Q: What is the target, and where does the binder sit on it?

A: It is a PqqD family protein from Intrasporangiaceae. The site is the edge and face of a beta sheet, with neighbouring loops and a helix. A 63-residue minibinder pairs its second strand with that edge and lays its second helix across the face.

Q: Here is the target sequence: MSDTEPVLGPDTVLVRGDLLDTYSTDDGTVVLVAGAAGHRVVRLSPLGHAVHSAVGPGRTLAELEVELVSLLGQPPTGDLSDLVRSAVHSLVDEGVVVAGQVPKDDNSGDIRS

And here is the starting binder: QRRIFKEGGPPEAIRYLARSLLNKDPPGEANTSVVIESEDPKKRERLAREIFRAIKEFLKSLQ

How should I read the results?

A: All structures and binding outcomes here are computed, not measured. Each mutant edits the best design so far and is compared with it.

Q: What does E29H do? The binder's loop residue Glu29 only grazes target Ser45 and Ala87.

A: It comes out about level in the prediction and is not kept. His29 makes a backbone hydrogen bond with target Ser45, which apparently adds little.

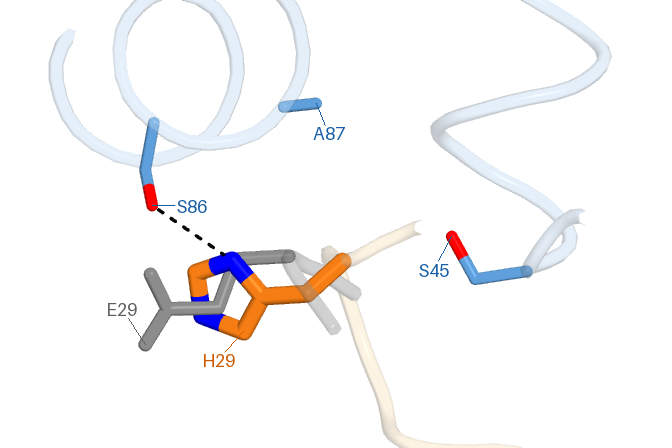
E29H near target Ser45, Ser86 and Ala87, with the old side chain gray, the new one orange and target residues blue. The close-ups each come from a single predicted structure, whose polar contacts are dashed; the text follows the consensus of the predictions, so the two can differ.

Q: And T32R+F52N? Binder Thr32 pairs backbones with target Arg43, while Phe52, on the second helix, lies against target Asp21, Thr22, Val30, Val31, Leu32 and Val41.

A: This mutant comes out far behind in the prediction, with no reliable placement on the target. Losing a large ring from a mostly hydrophobic patch may be responsible, as may putting an arginine near target Arg43.

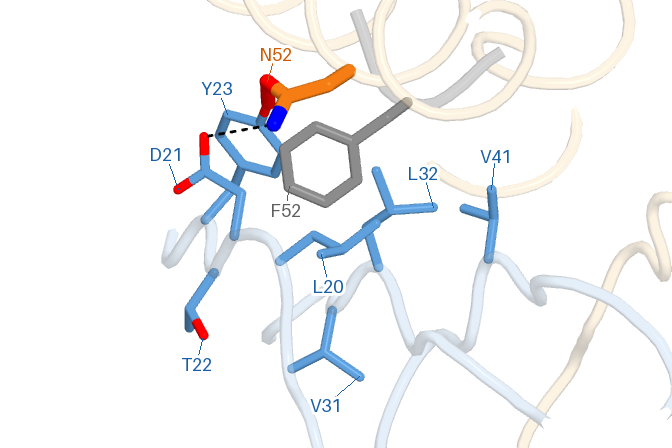
F52N among target Asp21, Thr22, Val31, Leu32 and Val41.

Q: What about K56W? Lys56, on the binder's second helix, rests against target Tyr23.

A: It is inferior by the score. The binder's position becomes uncertain, so contacts offer no explanation, though tryptophan may be too bulky here.

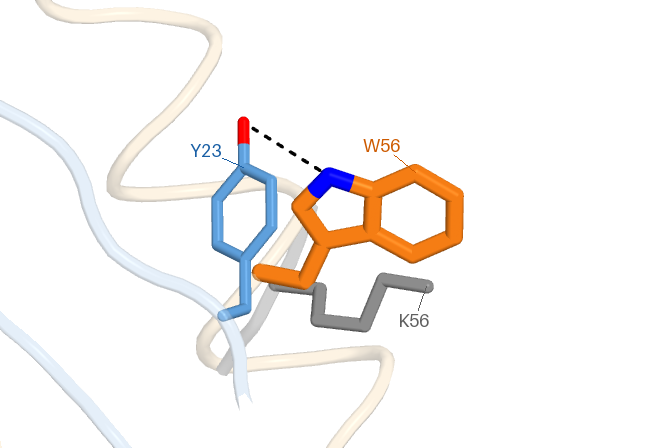
K56W beside target Tyr23.

Q: How does V34H+E45Y fare? The binder's strand residue Val34 pairs backbones with target Val41, and its helical Glu45 hydrogen-bonds to target His39.

A: It falls behind in the prediction and has no dependable docking arrangement. Valine favors strands, so replacing it may loosen the pairing, but the tyrosine could also be responsible.

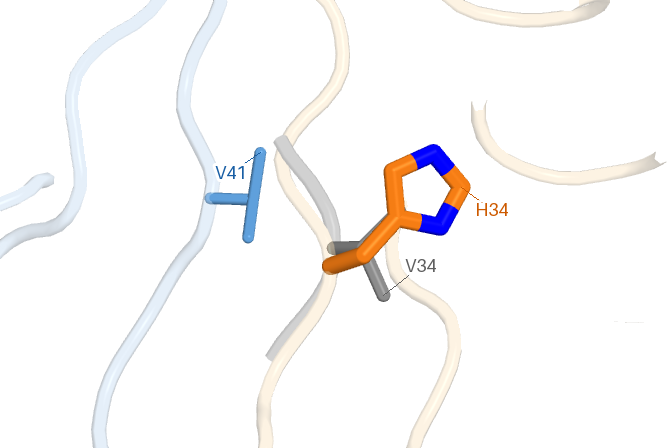
V34H beside target Val41.

Q: And D25L? Asp25, in a binder loop, just brushes target Arg43.

A: This one comes out ahead in the prediction and becomes the best design so far. Leu25 settles against target Ser45. Binder Leu22 gains a backbone hydrogen bond with target Arg43, and binder Glu45 now touches target His39 without hydrogen-bonding. An uncharged side chain may let the loop lie more comfortably against the target.

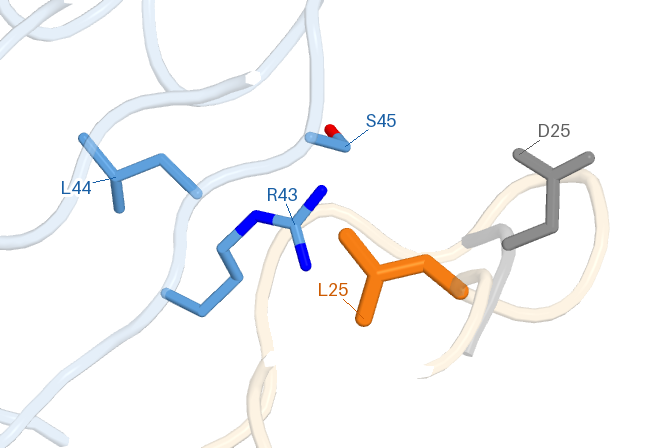
D25L near target Arg43, Leu44 and Ser45.

Q: What happens with V35M+E45D? The binder's strand residue Val35 touches target Arg40, and its Glu45 touches target His39.

A: By the score, it is inferior. Met35 also reaches target Gly38, and Asp45 hydrogen-bonds to His39. Despite gains elsewhere, binder Arg44 loses contacts with target Gly35 and Ala36, and binder Arg49 leaves target Leu32. The helix may shift unfavorably, through either edit.

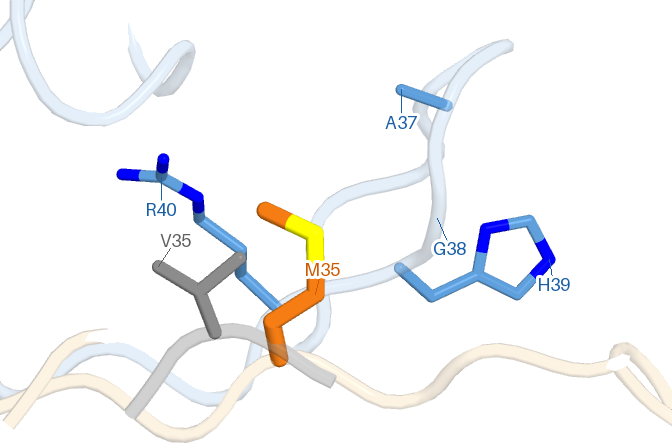
V35M beside target Ala37, Gly38, His39 and Arg40.

Q: What of N31K+I36T, both on the binder's pairing strand? Asn31 contacts target Val42, Leu44 and Leu91, and Ile36 pairs backbones with target His39.

A: It lands far behind in the prediction, without a trustworthy complex. A charge among those hydrophobic residues could be costly, although the threonine's share is unknown.

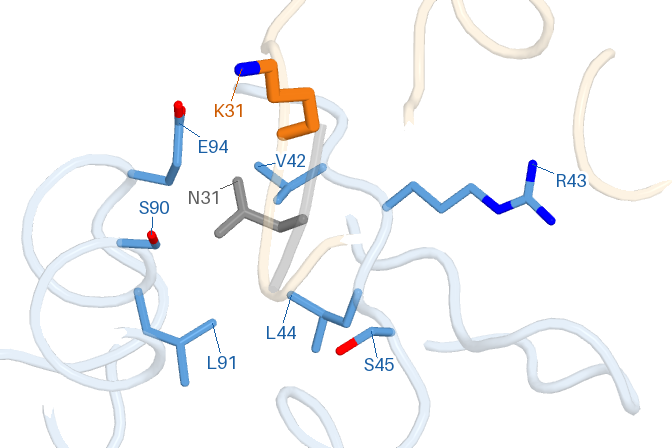
N31K among target Val42, Leu44, Ser90, Leu91 and Glu94.

Q: And L22Y+N31H? Leu22, on the binder's first helix, has a backbone hydrogen bond with target Arg43, and Asn31 sits in that same hydrophobic spot.

A: The pair is inferior by the score. Tyr22 keeps the bond and reaches target Asp27, while His31 adds contact with target Ser90 and a hydrogen bond to target Glu94. These added contacts do not explain the decline.

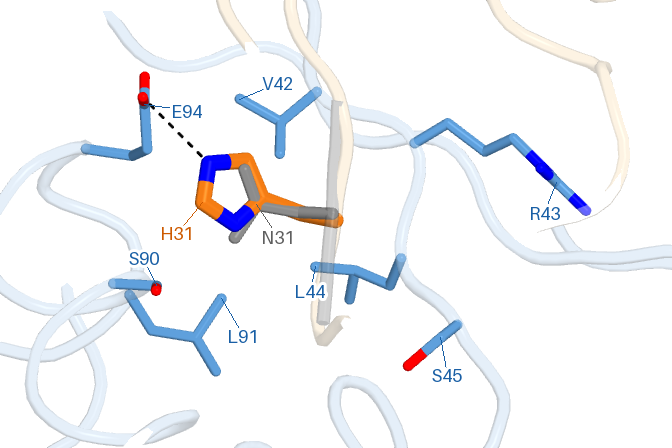
N31H among target Val42, Leu44, Ser90, Leu91 and Glu94.

Q: How about L59E? Leu59, late in the binder's second helix, touches target Tyr23, Asp27 and Gly28.

A: The prediction is about even, so leucine stays. Glu59 hydrogen-bonds to target Tyr23 and lies against it and Thr25. Binder Arg49 gains a salt bridge with target Asp21, but binder Lys60, Leu62 and Gln63 lose contacts. The gains and losses plausibly cancel.

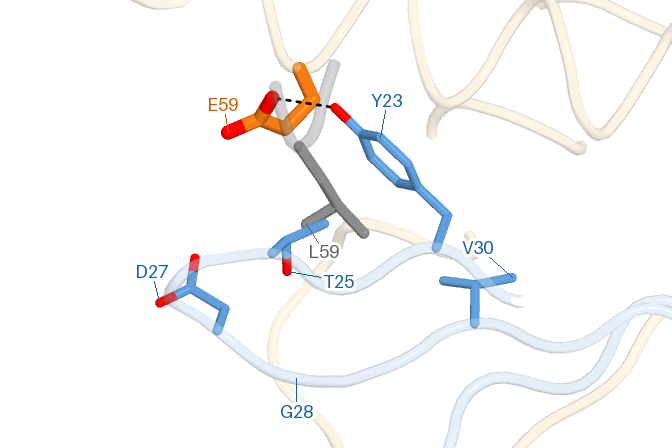
L59E near target Tyr23, Thr25, Asp27 and Gly28.

Q: What does R2H+E39K do? Arg2, on the binder's first strand, forms salt bridges with target Asp93 and Glu94 and sits near target Arg40. The binder's loop residue Glu39 has no stable target contact.

A: It is superior by the score, and both edits carry forward. His2 only skims target Glu94, Lys39 makes no lasting contact, and binder Gln63 gains a hydrogen bond to target Asp27. Relieving repulsion from target Arg40 may outweigh the lost salt bridges, but neither edit can be credited alone.

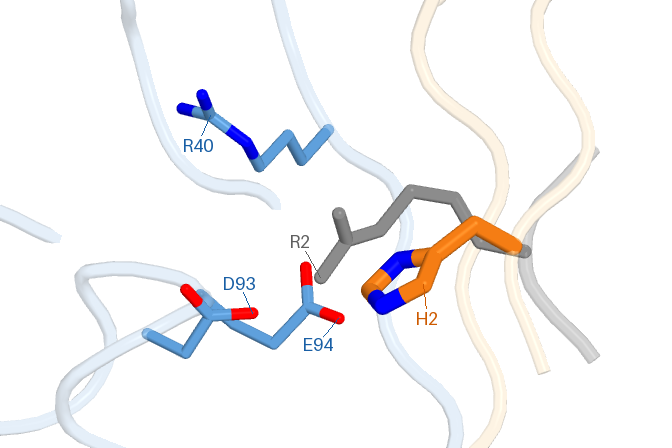
R2H near target Arg40, Asp93 and Glu94.

Q: And I55T? Ile55, on the binder's second helix, rests on target Val30.

A: It comes out far ahead in the prediction and becomes the best design so far. Thr55 still touches Val30. Binder Leu21 now meets target Val41 and Arg43, and binder Ile36 leans on target His39, although the Gln63 hydrogen bond goes. The smaller side chain may let the binder seat more closely.

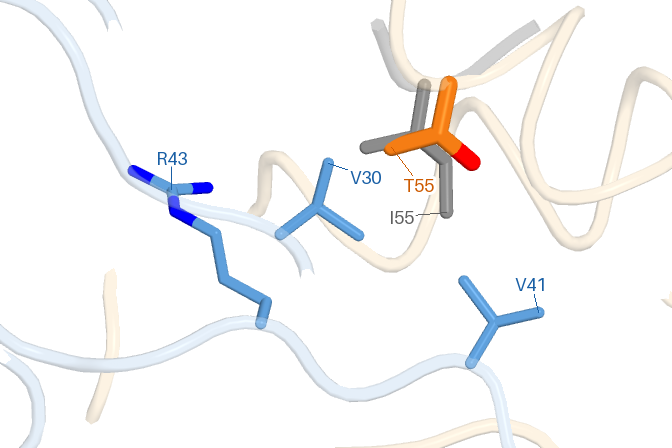
I55T near target Val30, Val41 and Arg43.

Q: What about R44F+F52L, on that helix? Binder Arg44 hydrogen-bonds to target His39 and the backbone of Gly35 and Ala36, and lies along that loop. Binder Phe52 covers the sheet face.

A: This mutant is far inferior by the score. Phe44 touches target Ala37, Gly38 and His39 without hydrogen bonds, and Leu52 reaches only target Asp21 and Val30. Both the lost bonds and the reduced coverage could contribute.

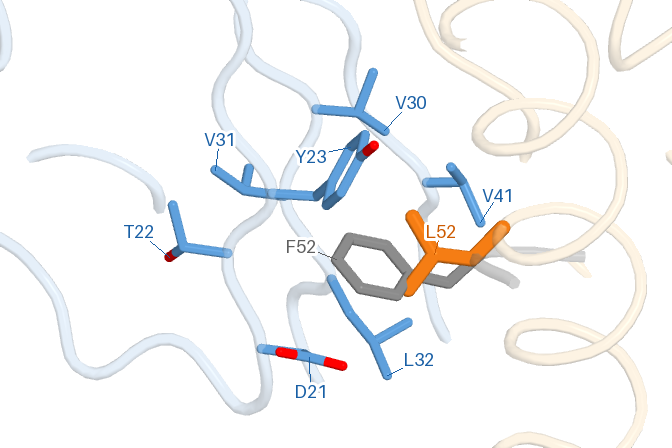
F52L among target Asp21, Thr22, Val30, Leu32 and Val41.

Q: How does L59G fare? Binder Leu59 now contacts target Tyr23, Gly28 and Val30.

A: It comes out behind in the prediction. Gly59 hardly reaches Tyr23, and contacts rearrange elsewhere. Since glutamate is tolerated here, the position probably needs a helix-friendly side chain long enough to meet Tyr23, hydrophobic or not.

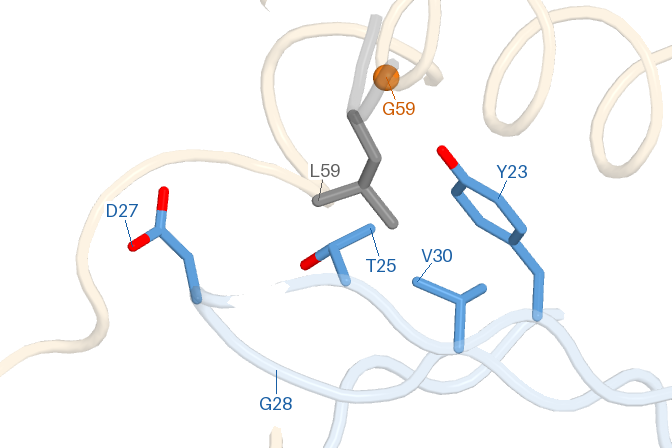
L59G near target Tyr23, Gly28 and Val30.

Q: And K56Y? Binder Lys56 still lies against target Tyr23.

A: The score marks it inferior. Tyr56 keeps that contact, binder Gln63 regains its bond to target Asp27, and binder Glu45 loses touch with target Leu20. Together with the tryptophan result, this suggests that a flexible, positive side chain suits the position better than a ring.

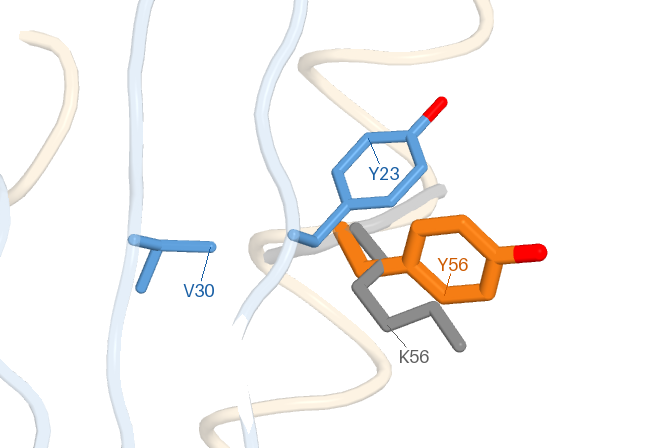
K56Y beside target Tyr23 and Val30.

Q: What happens with N31V+F52N? Binder Asn31 now touches target Val42, Leu44, Leu91 and Glu94 and hydrogen-bonds to Ser90. Binder Phe52 still spans the sheet face.

A: It finishes behind in the prediction. Val31 loses target Leu44 and the Ser90 bond. Asn52 hydrogen-bonds to target Asp21 but otherwise touches only Leu32 and Val41. Reduced hydrophobic coverage is a plausible cost, though the edits' effects cannot be separated.

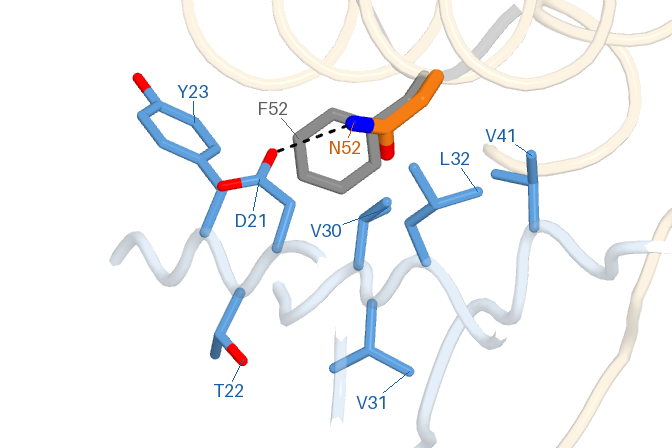
F52N among target Asp21, Val30, Leu32 and Val41.

Q: What does R44H do? Binder Arg44 hydrogen-bonds to target Gly35, Ala36 and His39 and also touches Gly38.

A: It falls far behind in the prediction. His44 merely rests against target His39, with no hydrogen bonds. As a lone edit, it suggests that arginine's reach and hydrogen-bond donors matter for holding this target loop.

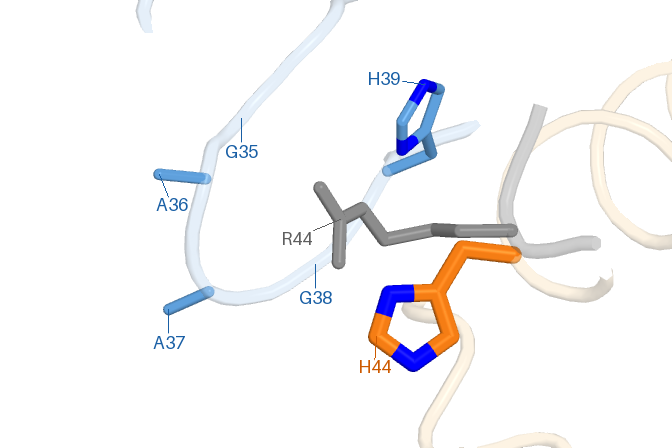
R44H beside target Gly35, Ala36, Ala37, Gly38 and His39.

Q: And I36V? Binder Ile36 pairs backbones with target His39 and also leans on it.

A: It roughly ties by the score, so isoleucine stays. Val36 keeps the backbone pairing and loses the packing, which suggests that this packing contributes little.

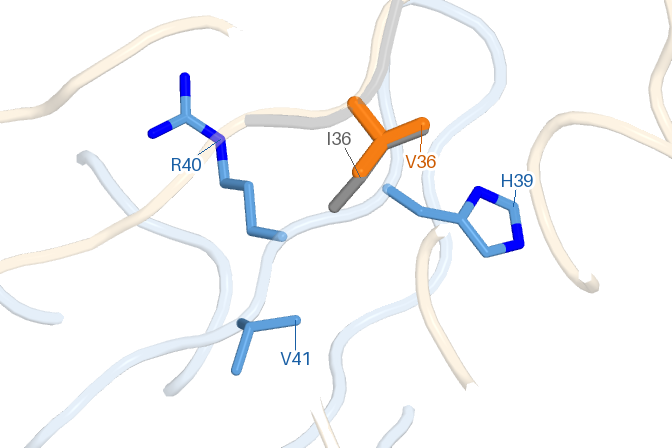
I36V beside target His39, Arg40 and Val41.

Q: How about A30Y? Ala30, in a binder loop, hydrogen-bonds through its backbone to target Ser45 and touches target Ala87.

A: It is inferior by the score. Tyr30 keeps those contacts and adds target Leu47 and Ser86. However, binder Glu29 loses its backbone bond with target Ser45, and binder Val35 and Ile36 lose packing against target Gly38 and His39. The large ring may nudge the strand out of position.

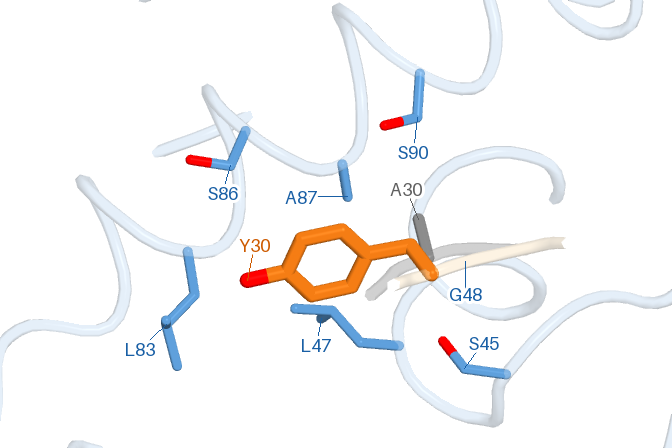
A30Y near target Ser45, Leu47, Ser86 and Ala87.

Q: Which design is best overall?

A: The one carrying R2H+D25L+E39K+I55T, which comes out far ahead of the start in the prediction and has a confidently modelled interface. Its sequence is: QHRIFKEGGPPEAIRYLARSLLNKLPPGEANTSVVIESKDPKKRERLAREIFRATKEFLKSLQ

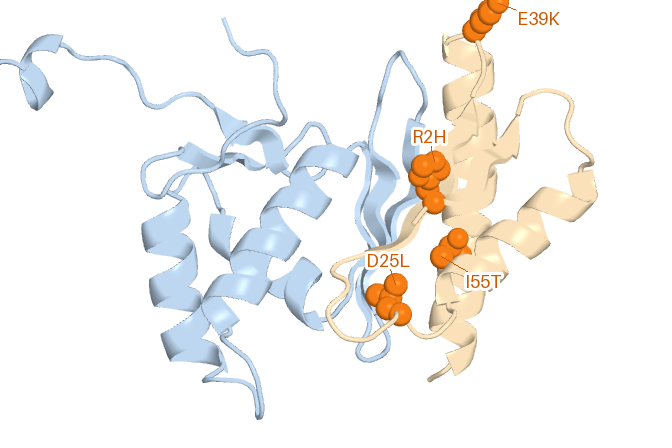
The final complex, with the target pale blue, the binder pale orange and side chains that differ from the start as orange spheres.

Q: So what does this target want from a binder?

A: The predictions favor backbone pairing from binder positions 30, 32, 34 and 36 to target Ser45, Arg43, Val41 and His39, with a small residue at 30 and isoleucine or valine at 36. On the binder's helix, they favor Arg44 to hold the target loop, compact Thr55 over target Val30, and Lys56 and a side chain at 59 against target Tyr23. Leucine is preferred to aspartate at binder position 25.

Binder Phe52 on the hydrophobic sheet face and Asn31 near target Ser90 look worth keeping, though neither is changed alone, and His2 and Lys39 are supported only as a pair. The predictions argue against shortening binder Arg44, placing aromatic rings at 30 or 56, or using glycine at 59.